# Minibinder variants against a mycofactocin-dependent oxidoreductase

The target is an SDR family mycofactocin-dependent oxidoreductase from Actinomycetes.

Target sequence: MSSLENKVALITGGARGQGRSHAVALARQGVDVVLVDAPAPVASVSYALGTESDLSDTVKLVEEQGRTALAVQGDVRKPADLRRAVTRAVQEFGHVDILLANAGITSYRQLSEMDDQQWQDMIDINLTGVANSIRAVLPHMLDRSYGRIVVTSSQAARRGMPNLAHYCAAKWGLIGLVKTVALEVAPSLGITCNAVLPGGVDTPMMRHDEVYQIFAPELAAPTVEDLEERLRRFNPMPTAWIEPSDISHGVLYLVSDEARYVSGATLDIAAAFNAS

Starting binder sequence: SGLADAFVSYFQKRVDAFLATSSGEEAKKAFLEKLHDNVLEVAMMMFSALSDTGHGGGVSDDEDERALDFLDEMSKATEAGDLDLVMEVLKKYS

The predicted pose of the binder on its target:
């Protein structure tokens, strides 16, 4: 019997990307999932956020693994949304064992030119939103003396990156948050709190001619294979990117019963980029 | 206030600093080689951060497309070692 069978995971940002990959990986291990996404628009962000259609697609993928997914529209900026998601999870499944605090945004601006809204939106989602998610599940996990909390930080939590001061501040702040929560829950002996720090993860955005031309500007009609060759040179390990499933493997370990003494830790999955 | 505007501002400052402090073909060549590396770094950081957000659509947002077009044109101009073209690209996306 797997150590994860019949566990219940609450996943923020579960509509697509890494959150979707985690949902499917957990379902393959016998886990039922609660997916929180489809937030209100973010004023400083122009790209599309996860939608109800994206959530529905992730639900179908979980159901294809023989497990149940509960889709909850919610915004991590709103503590009440996260409390409602936990309440619904407990009503549907009886418990919440795992929190994957994965929802996040990005935007770009030099700090000297960054307006208040752009700064605040980043902090509200990537830092405060994670705290809200943890605060929503902790009473339940403490009452049960069991929990696994995994936060998605970033390789941006290991070094500064121009145009990403707000992003780095939030992702670095998550390391302090995780270590503090780990210490506070340690007396319970059944609750751990850790972070994953992904490197560059493959996304559909990579599959465009404009992207190929950015990295191979001297070629008339570069291909994805040309992009891969160029990007392979940037990582100490010779890979262009990592897959969402590579992050999910780390998450599967951190939420397992075998990781019972791994708490307050950070796991870099970045092709050795963070070691330099 | 969009993504393209942030990148334009970042590169405009680098070009302005070079023009204020340097001249000559060897300095220009060295500057453009470093600037090309910076274009690629900006692009890599953009994709890394986007992969953390669950941004799953292609380049369908007008602001994302504009930013990619800017980085494409900057990459070509800096690879070609053509400072005049770099300045034209910055003006075009200003």
């Amino acid at each position: 019997m797997s150590s994860l069978e019949n566990k219940v995971a609450l996943i923020t940002g579960g509509a697509r990307g890494q959150g979707r990959s985690h949902a499917v990986a957990l379902a393959r291990q016998g886990v039922d999932v609660v997916l929180v996404d489809a937030p209100a628009p973010v004023a400083s962000v122009s790209y599309a956020l996860g939608t109800e259609s994206d959530l529905s697609d992730t639900v179908k993928l979980v159901e294809e693994q023989g497990r149940t997914a509960l889709a909850v529209q919610g915004d991590v900026r709103k503590p009440a949304d996260l409390r409602r998601a936990v309440t619904r999870a407990v009503q549907e499944f009886g418990h919440v064992d795992i929190l994957l605090a994965n929802a996040g945004i990005t935007s770009y601006r030099q700090l000297s030119e960054m307006d208040d809204q752009q700064w605040q939106d980043m902090i509200d989602i990537n830092l405060t939103g994670v705290a809200n998610s943890i605060r929503a599940v902790l009473p339940h996990m403490l009452d049960r003396s069991y929990g696994r909390i995994v936060v998605t930080s970033s390789q941006a939590a290991r070094r500064g990156m121009p145009n990403l001061a707000h992003y780095c501040a939030a992702k670095w702040g998550l390391i302090g948050l995780v270590k503090t929560v780990a210490l506070e829950v340690a007396p319970s002996l059944g609750i751990t709190c850790n972070a994953v720090l992904p490197g560059g993860v493959d996304t559909p955005m990579m599959r465009h001619d404009e992207v190929y031309q950015i990295f191979a500007p001297e070629l008339a009609a570069p291909t994805v294979e040309d992009l891969e060759e160029r990007l392979r040179r940037f990582n100490p390990m010779p890979t262009a990117w990592i897959e969402p499933s590579d992050i999910s493997h780390g998450v599967l370990y951190l939420v397992s019963d075998e990781a019972r003494y791994v708490s307050g830790a950070t796991l870099d999955i970045a092709a050795a980029f963070n070691a330099s | 206030s969009g993504l393209a505007d942030a990148f334009v501002s970042y590169f405009q400052k680098r070009v302005d600093a070079f023009l204020a402090t340097s001249s000559g073909e060897e300095a220009k060549k060295a500057f453009l080689e470093k600037l090309h590396d910076n274009v690629l770094e900006v692009a890599m950081m953009m994709f890394s951060a986007l992969s953390d957000t669950g941004h799953g659509g292609g380049v369908s947002d007008d602001e994302d497309e504009r930013a990619l077009d800017f980085l494409d044109e900057m990459s070509k101009a800096t690879e070609a070692g053509d400072l005049d073209l770099v300045m034209e690209v910055l003006k075009k996306y200003s």

All structures and binding changes described here are computational predictions, not experimental observations.

## F47L

The first mutation replaces binder F47, which sits in helix 2 against target M205, M206, V211 and F215. The variant is predicted to bind more tightly than the starting design and becomes the template, the design on which further mutations are made. Leucine keeps the same partners, so its smaller, branched side chain may simply fit this hydrophobic patch better than a ring.

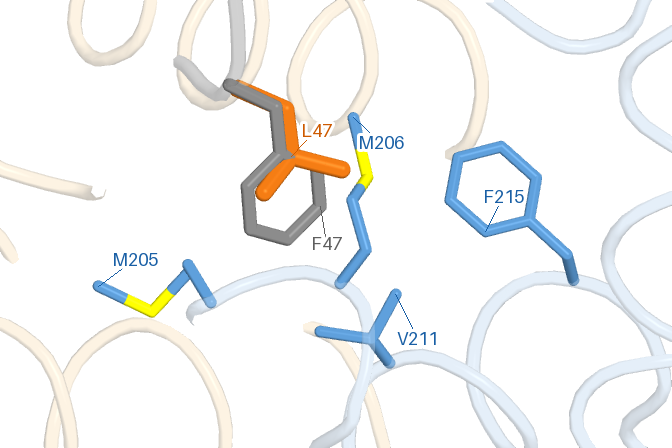
F47L beside target M205, M206, V211 and F215, with the old side chain in gray, the new one in orange and target residues in blue. Each close-up shows one of several predicted models, with close polar atoms joined by dashes; the text follows the consensus of the predictions, so the two can differ.

## L40V/L50K

In binder helix 2, L40 contacts target I214, F215 and F234, while L50 rests against target T106. Mutated together, they give a variant that ranks lower, and the template is kept. V40 no longer reaches I214, whereas K50 retains T106 and adds target M205. Either the shorter hydrophobic side chain or a partly buried charge could be responsible.

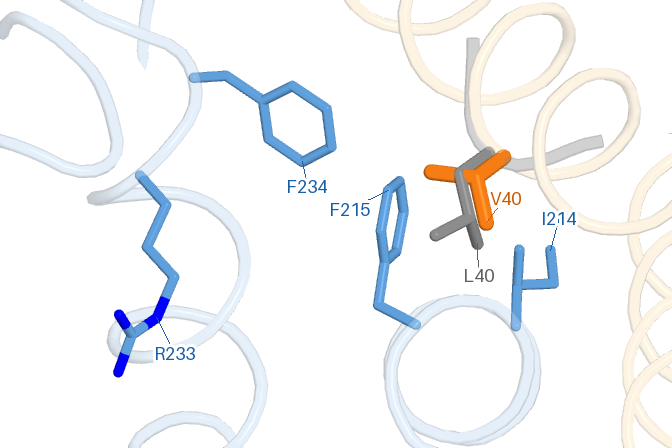
L40V with target I214, F215, R233 and F234.

## S48Q

Binder S48, also in helix 2, forms a hydrogen bond with target Q155. Glutamine here is expected to hurt and is not adopted. It preserves the bond and adds contact with target Q155, G199 and G200, so the longer side chain may crowd a site that serine already satisfies.

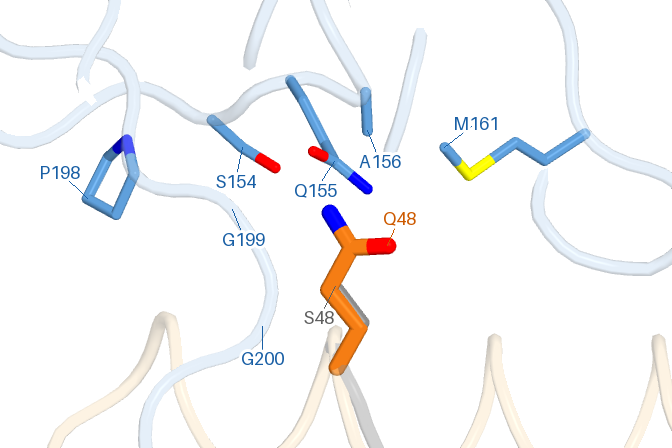
S48Q among target residues including Q155, G199 and G200.

## A6K

A6 in binder helix 1 lies against target Y108 and R109. The lysine variant ranks far lower, so alanine stays. The binder cannot be placed reliably on the target, leaving the new contacts unknown. A long, positive side chain may be hard to accommodate in this space beside an arginine.

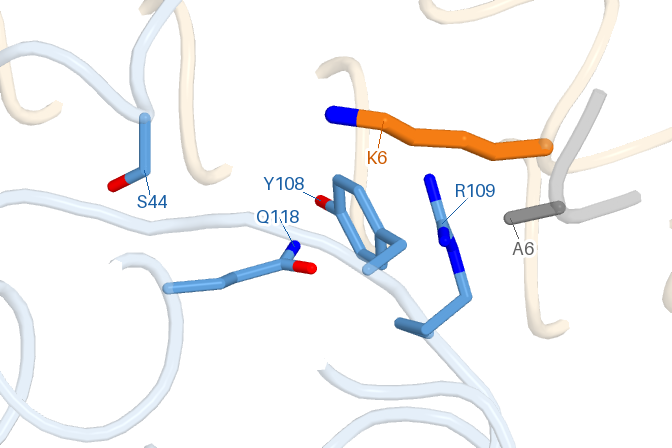
A6K with target S44, Y108, R109 and Q118.

## M44Y

Binder M44 projects from helix 2 toward target L231 and F234. With tyrosine, predicted binding is essentially unchanged, and the template keeps methionine. The ring touches target F215 and F234, and the residue forms a hydrogen bond with target N235. These new interactions may offset the loss of L231, suggesting that the site accepts more than one bulky side chain.

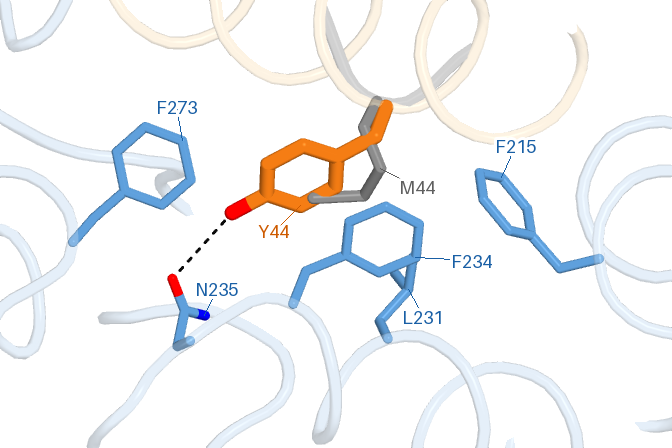
M44Y with target F215, L231, F234, N235 and F273.

## S51N

S51 in binder helix 2 lies against target V201 and hydrogen-bonds to its backbone, while its own backbone bonds to target Q18. The asparagine variant is predicted to bind much more weakly and is set aside. All of these interactions persist, and target T203 is added, so the contacts do not explain the drop. One possibility is that the larger amide strains a closely fitted site.

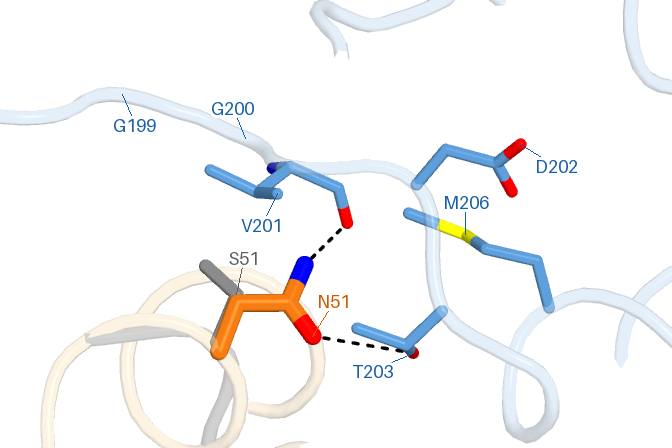
S51N beside target residues G199 to T203 and M206.

## L47M

The template's L47 contacts target M205, M206, V211 and F215 from helix 2. Methionine ranks lower, and leucine is retained. Binder M47 still meets both target methionines but loses V211 and F215, which suggests that a flexible, unbranched chain covers this patch less completely.

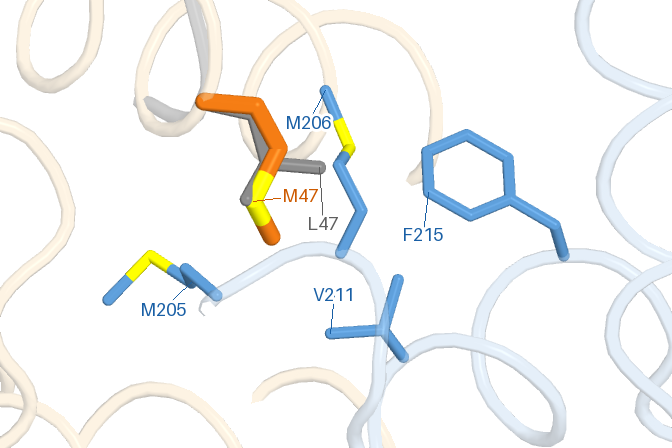
L47M with target M205, M206, V211 and F215.

## L40F/M44Q

These mutations lie a turn apart in binder helix 2, where L40 meets target I214, F215 and F234, and M44 meets target L231 and F234. The pair is expected to hurt greatly, and neither is carried forward. No dependable arrangement of the complex emerges. Phenylalanine may be too bulky, or glutamine too polar for this hydrophobic surface, but their effects cannot be separated.

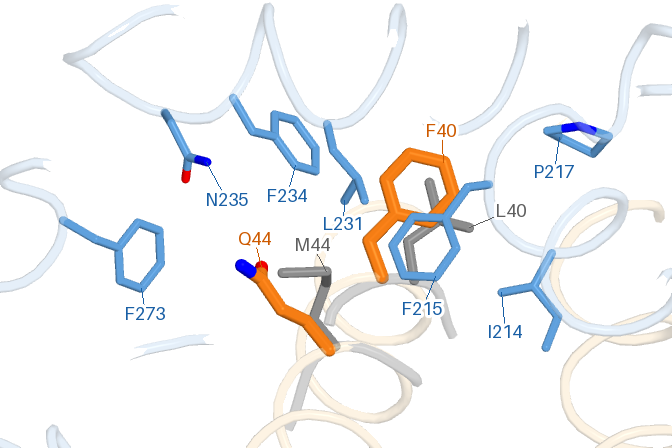
L40F/M44Q among target residues including I214, F215, L231 and F234.

## T53S/H55S

Binder T53 ends helix 2 against target G104 and I105, and binder H55 in the following loop touches target Y47. Weaker binding is predicted for the double mutation, leaving the template unchanged. S53 only grazes Y47, G104 and I105, while S55 still contacts Y47. Removing the threonine methyl group, the histidine ring or both probably loosens the fit.

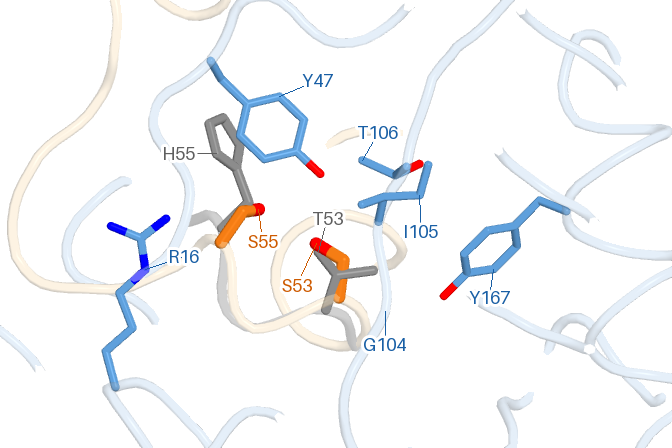
T53S/H55S among target residues including Y47, G104 and I105.

## D72A

D72 in binder helix 3 sits against target Q213. The alanine variant ranks higher and becomes the new template. A72 makes only glancing contact with target E210, Q213 and I214, so the benefit may come from removing a negative charge near E210. Alanine also generally favors a helix more than aspartate does. Elsewhere, binder S1 gains a hydrogen bond to target R109, and binder A43 reaches target I214.

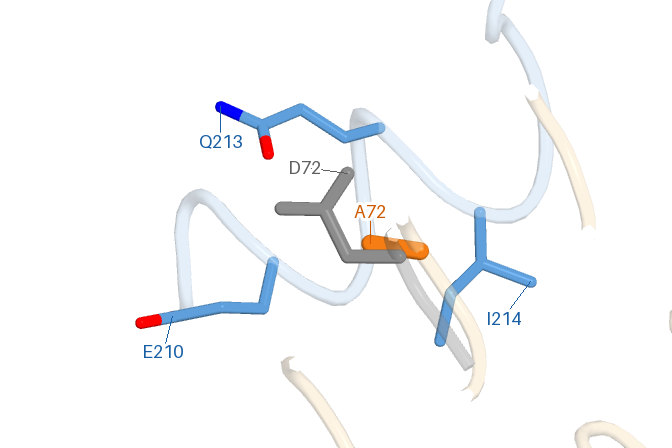
D72A with target E210, Q213 and I214.

## D64I

Earlier in binder helix 3, D64 contacts target M205. Isoleucine leaves the ranking about the same and is not kept. It also touches M205, with no evident benefit from being hydrophobic. Nearby changes may cancel out: binder G57 and V59 gain interactions with target T106, while binder D61 loses hydrogen bonds to target S46 and Y47.

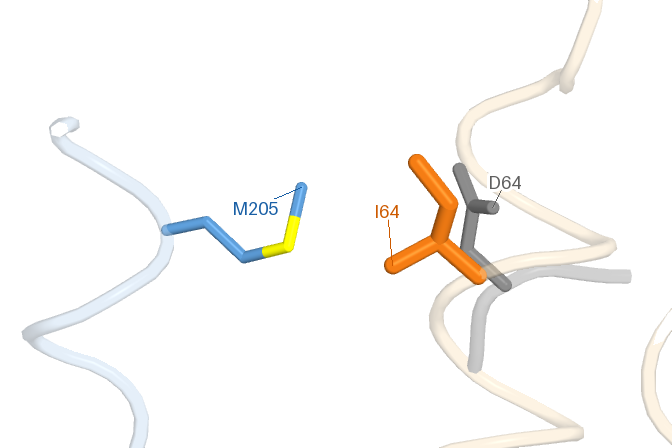
D64I beside target M205.

## A6D

In the current template, A6 of helix 1 rests against target R109. With aspartate in its place, the variant is predicted to bind far more weakly and is dropped. D6 forms a salt bridge with R109, but binder S9 loses its hydrogen bond to target E113. Since both charges fare badly here, limited room is a likelier explanation than the sign of the charge.

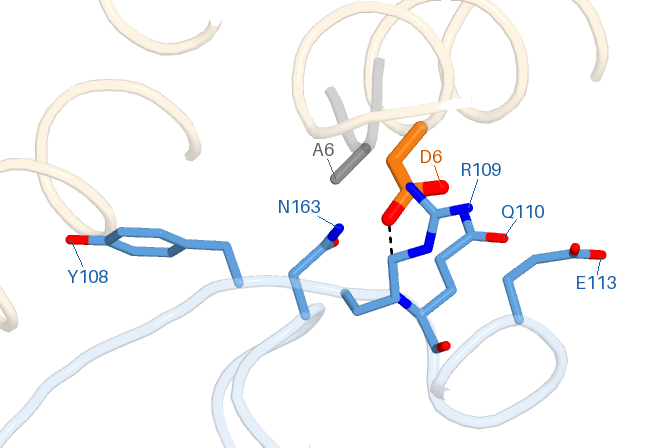
A6D among target residues including Y108, R109 and E113.

## L3T/D69S

Binder L3 in helix 1 touches target Y108, and binder D69 in helix 3 lies close to the similarly charged target E210. Together the mutations are expected to help, and both enter the template. T3 maintains contact with Y108, and S69 just brushes E210. Relief of charge repulsion is a plausible reason and would agree with D72A, although neither mutation is tested alone.

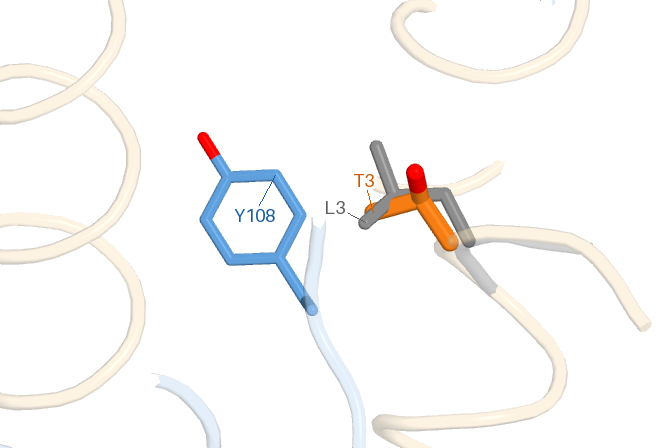
L3T beside target Y108.

## F7R

F7 in binder helix 1 contacts target Y108 and N163. Arginine ranks lower, so phenylalanine remains. R7 keeps Y108 but loses N163. Binder T3 also leaves Y108, and binder S1 and G2 lose their backbone hydrogen bonds to target R109. The aromatic ring appears to help seat the binder's N-terminus against this target loop.

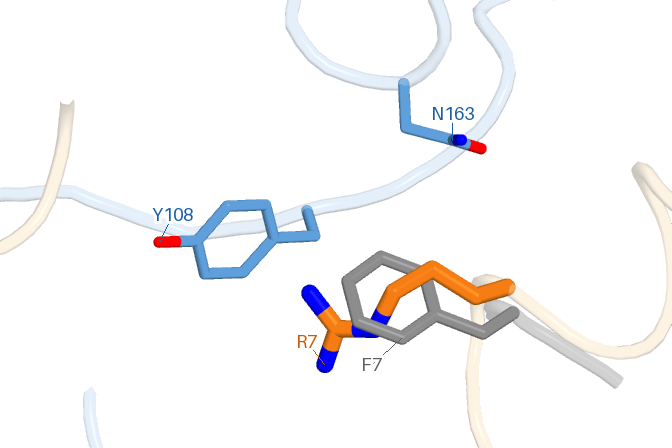
F7R with target Y108 and N163.

## A6L

This mutation puts an uncharged side chain in place of binder A6, the helix 1 neighbor of target R109. Predicted binding is much weaker, and the template stands. L6 touches target Y108 as well as R109, but the backbone bonds from binder S1 and G2 to R109 disappear, and binder F7 loses target N163. Together with the lysine and aspartate variants, this suggests that extra bulk disturbs the seating of helix 1.

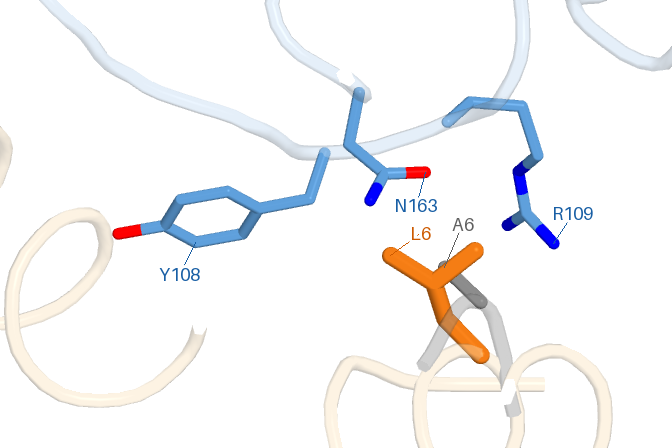
A6L with target Y108, R109 and N163.

## L3T/F47L/D69S/D72A

The highest-ranked design carries these four mutations. It is predicted to bind far more tightly than the starting design, and its interface is modelled with confidence.

Final binder sequence: SGTADAFVSYFQKRVDAFLATSSGEEAKKAFLEKLHDNVLEVAMMMLSALSDTGHGGGVSDDEDERALSFLAEMSKATEAGDLDLVMEVLKKYS

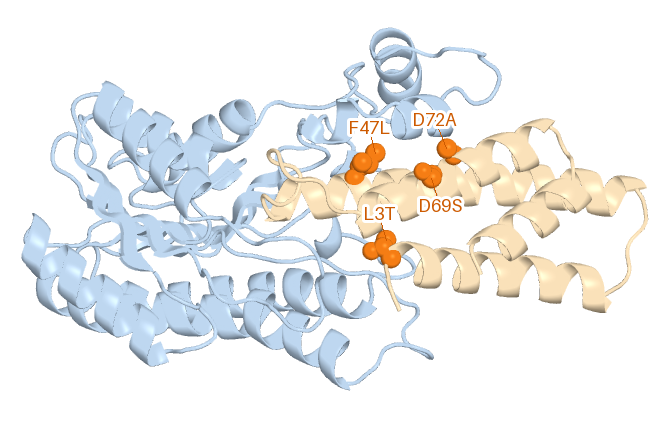
The final complex, with the target in pale blue, the binder in pale orange and side chains that differ from the start as orange spheres.

Binder helix 2 carries much of the modelled interface. Against target M206, V211, I214, F215 and F234, the predictions favor hydrophobic side chains of suitable shape: leucine over phenylalanine or methionine at binder position 47, and either methionine or tyrosine at 44. They prefer serine to larger amides at 48 and 51, which hydrogen-bond to target Q155 and V201. Keeping binder L40, L50, T53 and H55 is also favored, although that evidence comes only from paired mutations. Binder D52 bonds to target S154 and Y167 but is untested.

In binder helix 1, the predictions favor a small alanine at position 6 and phenylalanine over arginine at 7, beside target Y108 and R109. In helix 3, they favor small, neutral residues near target E210, with direct support at binder position 72 and paired support at 69. The main things to avoid, by these predictions, are acidic side chains at those two sites and added bulk at positions 6, 48 and 51, even when it brings a new contact or salt bridge.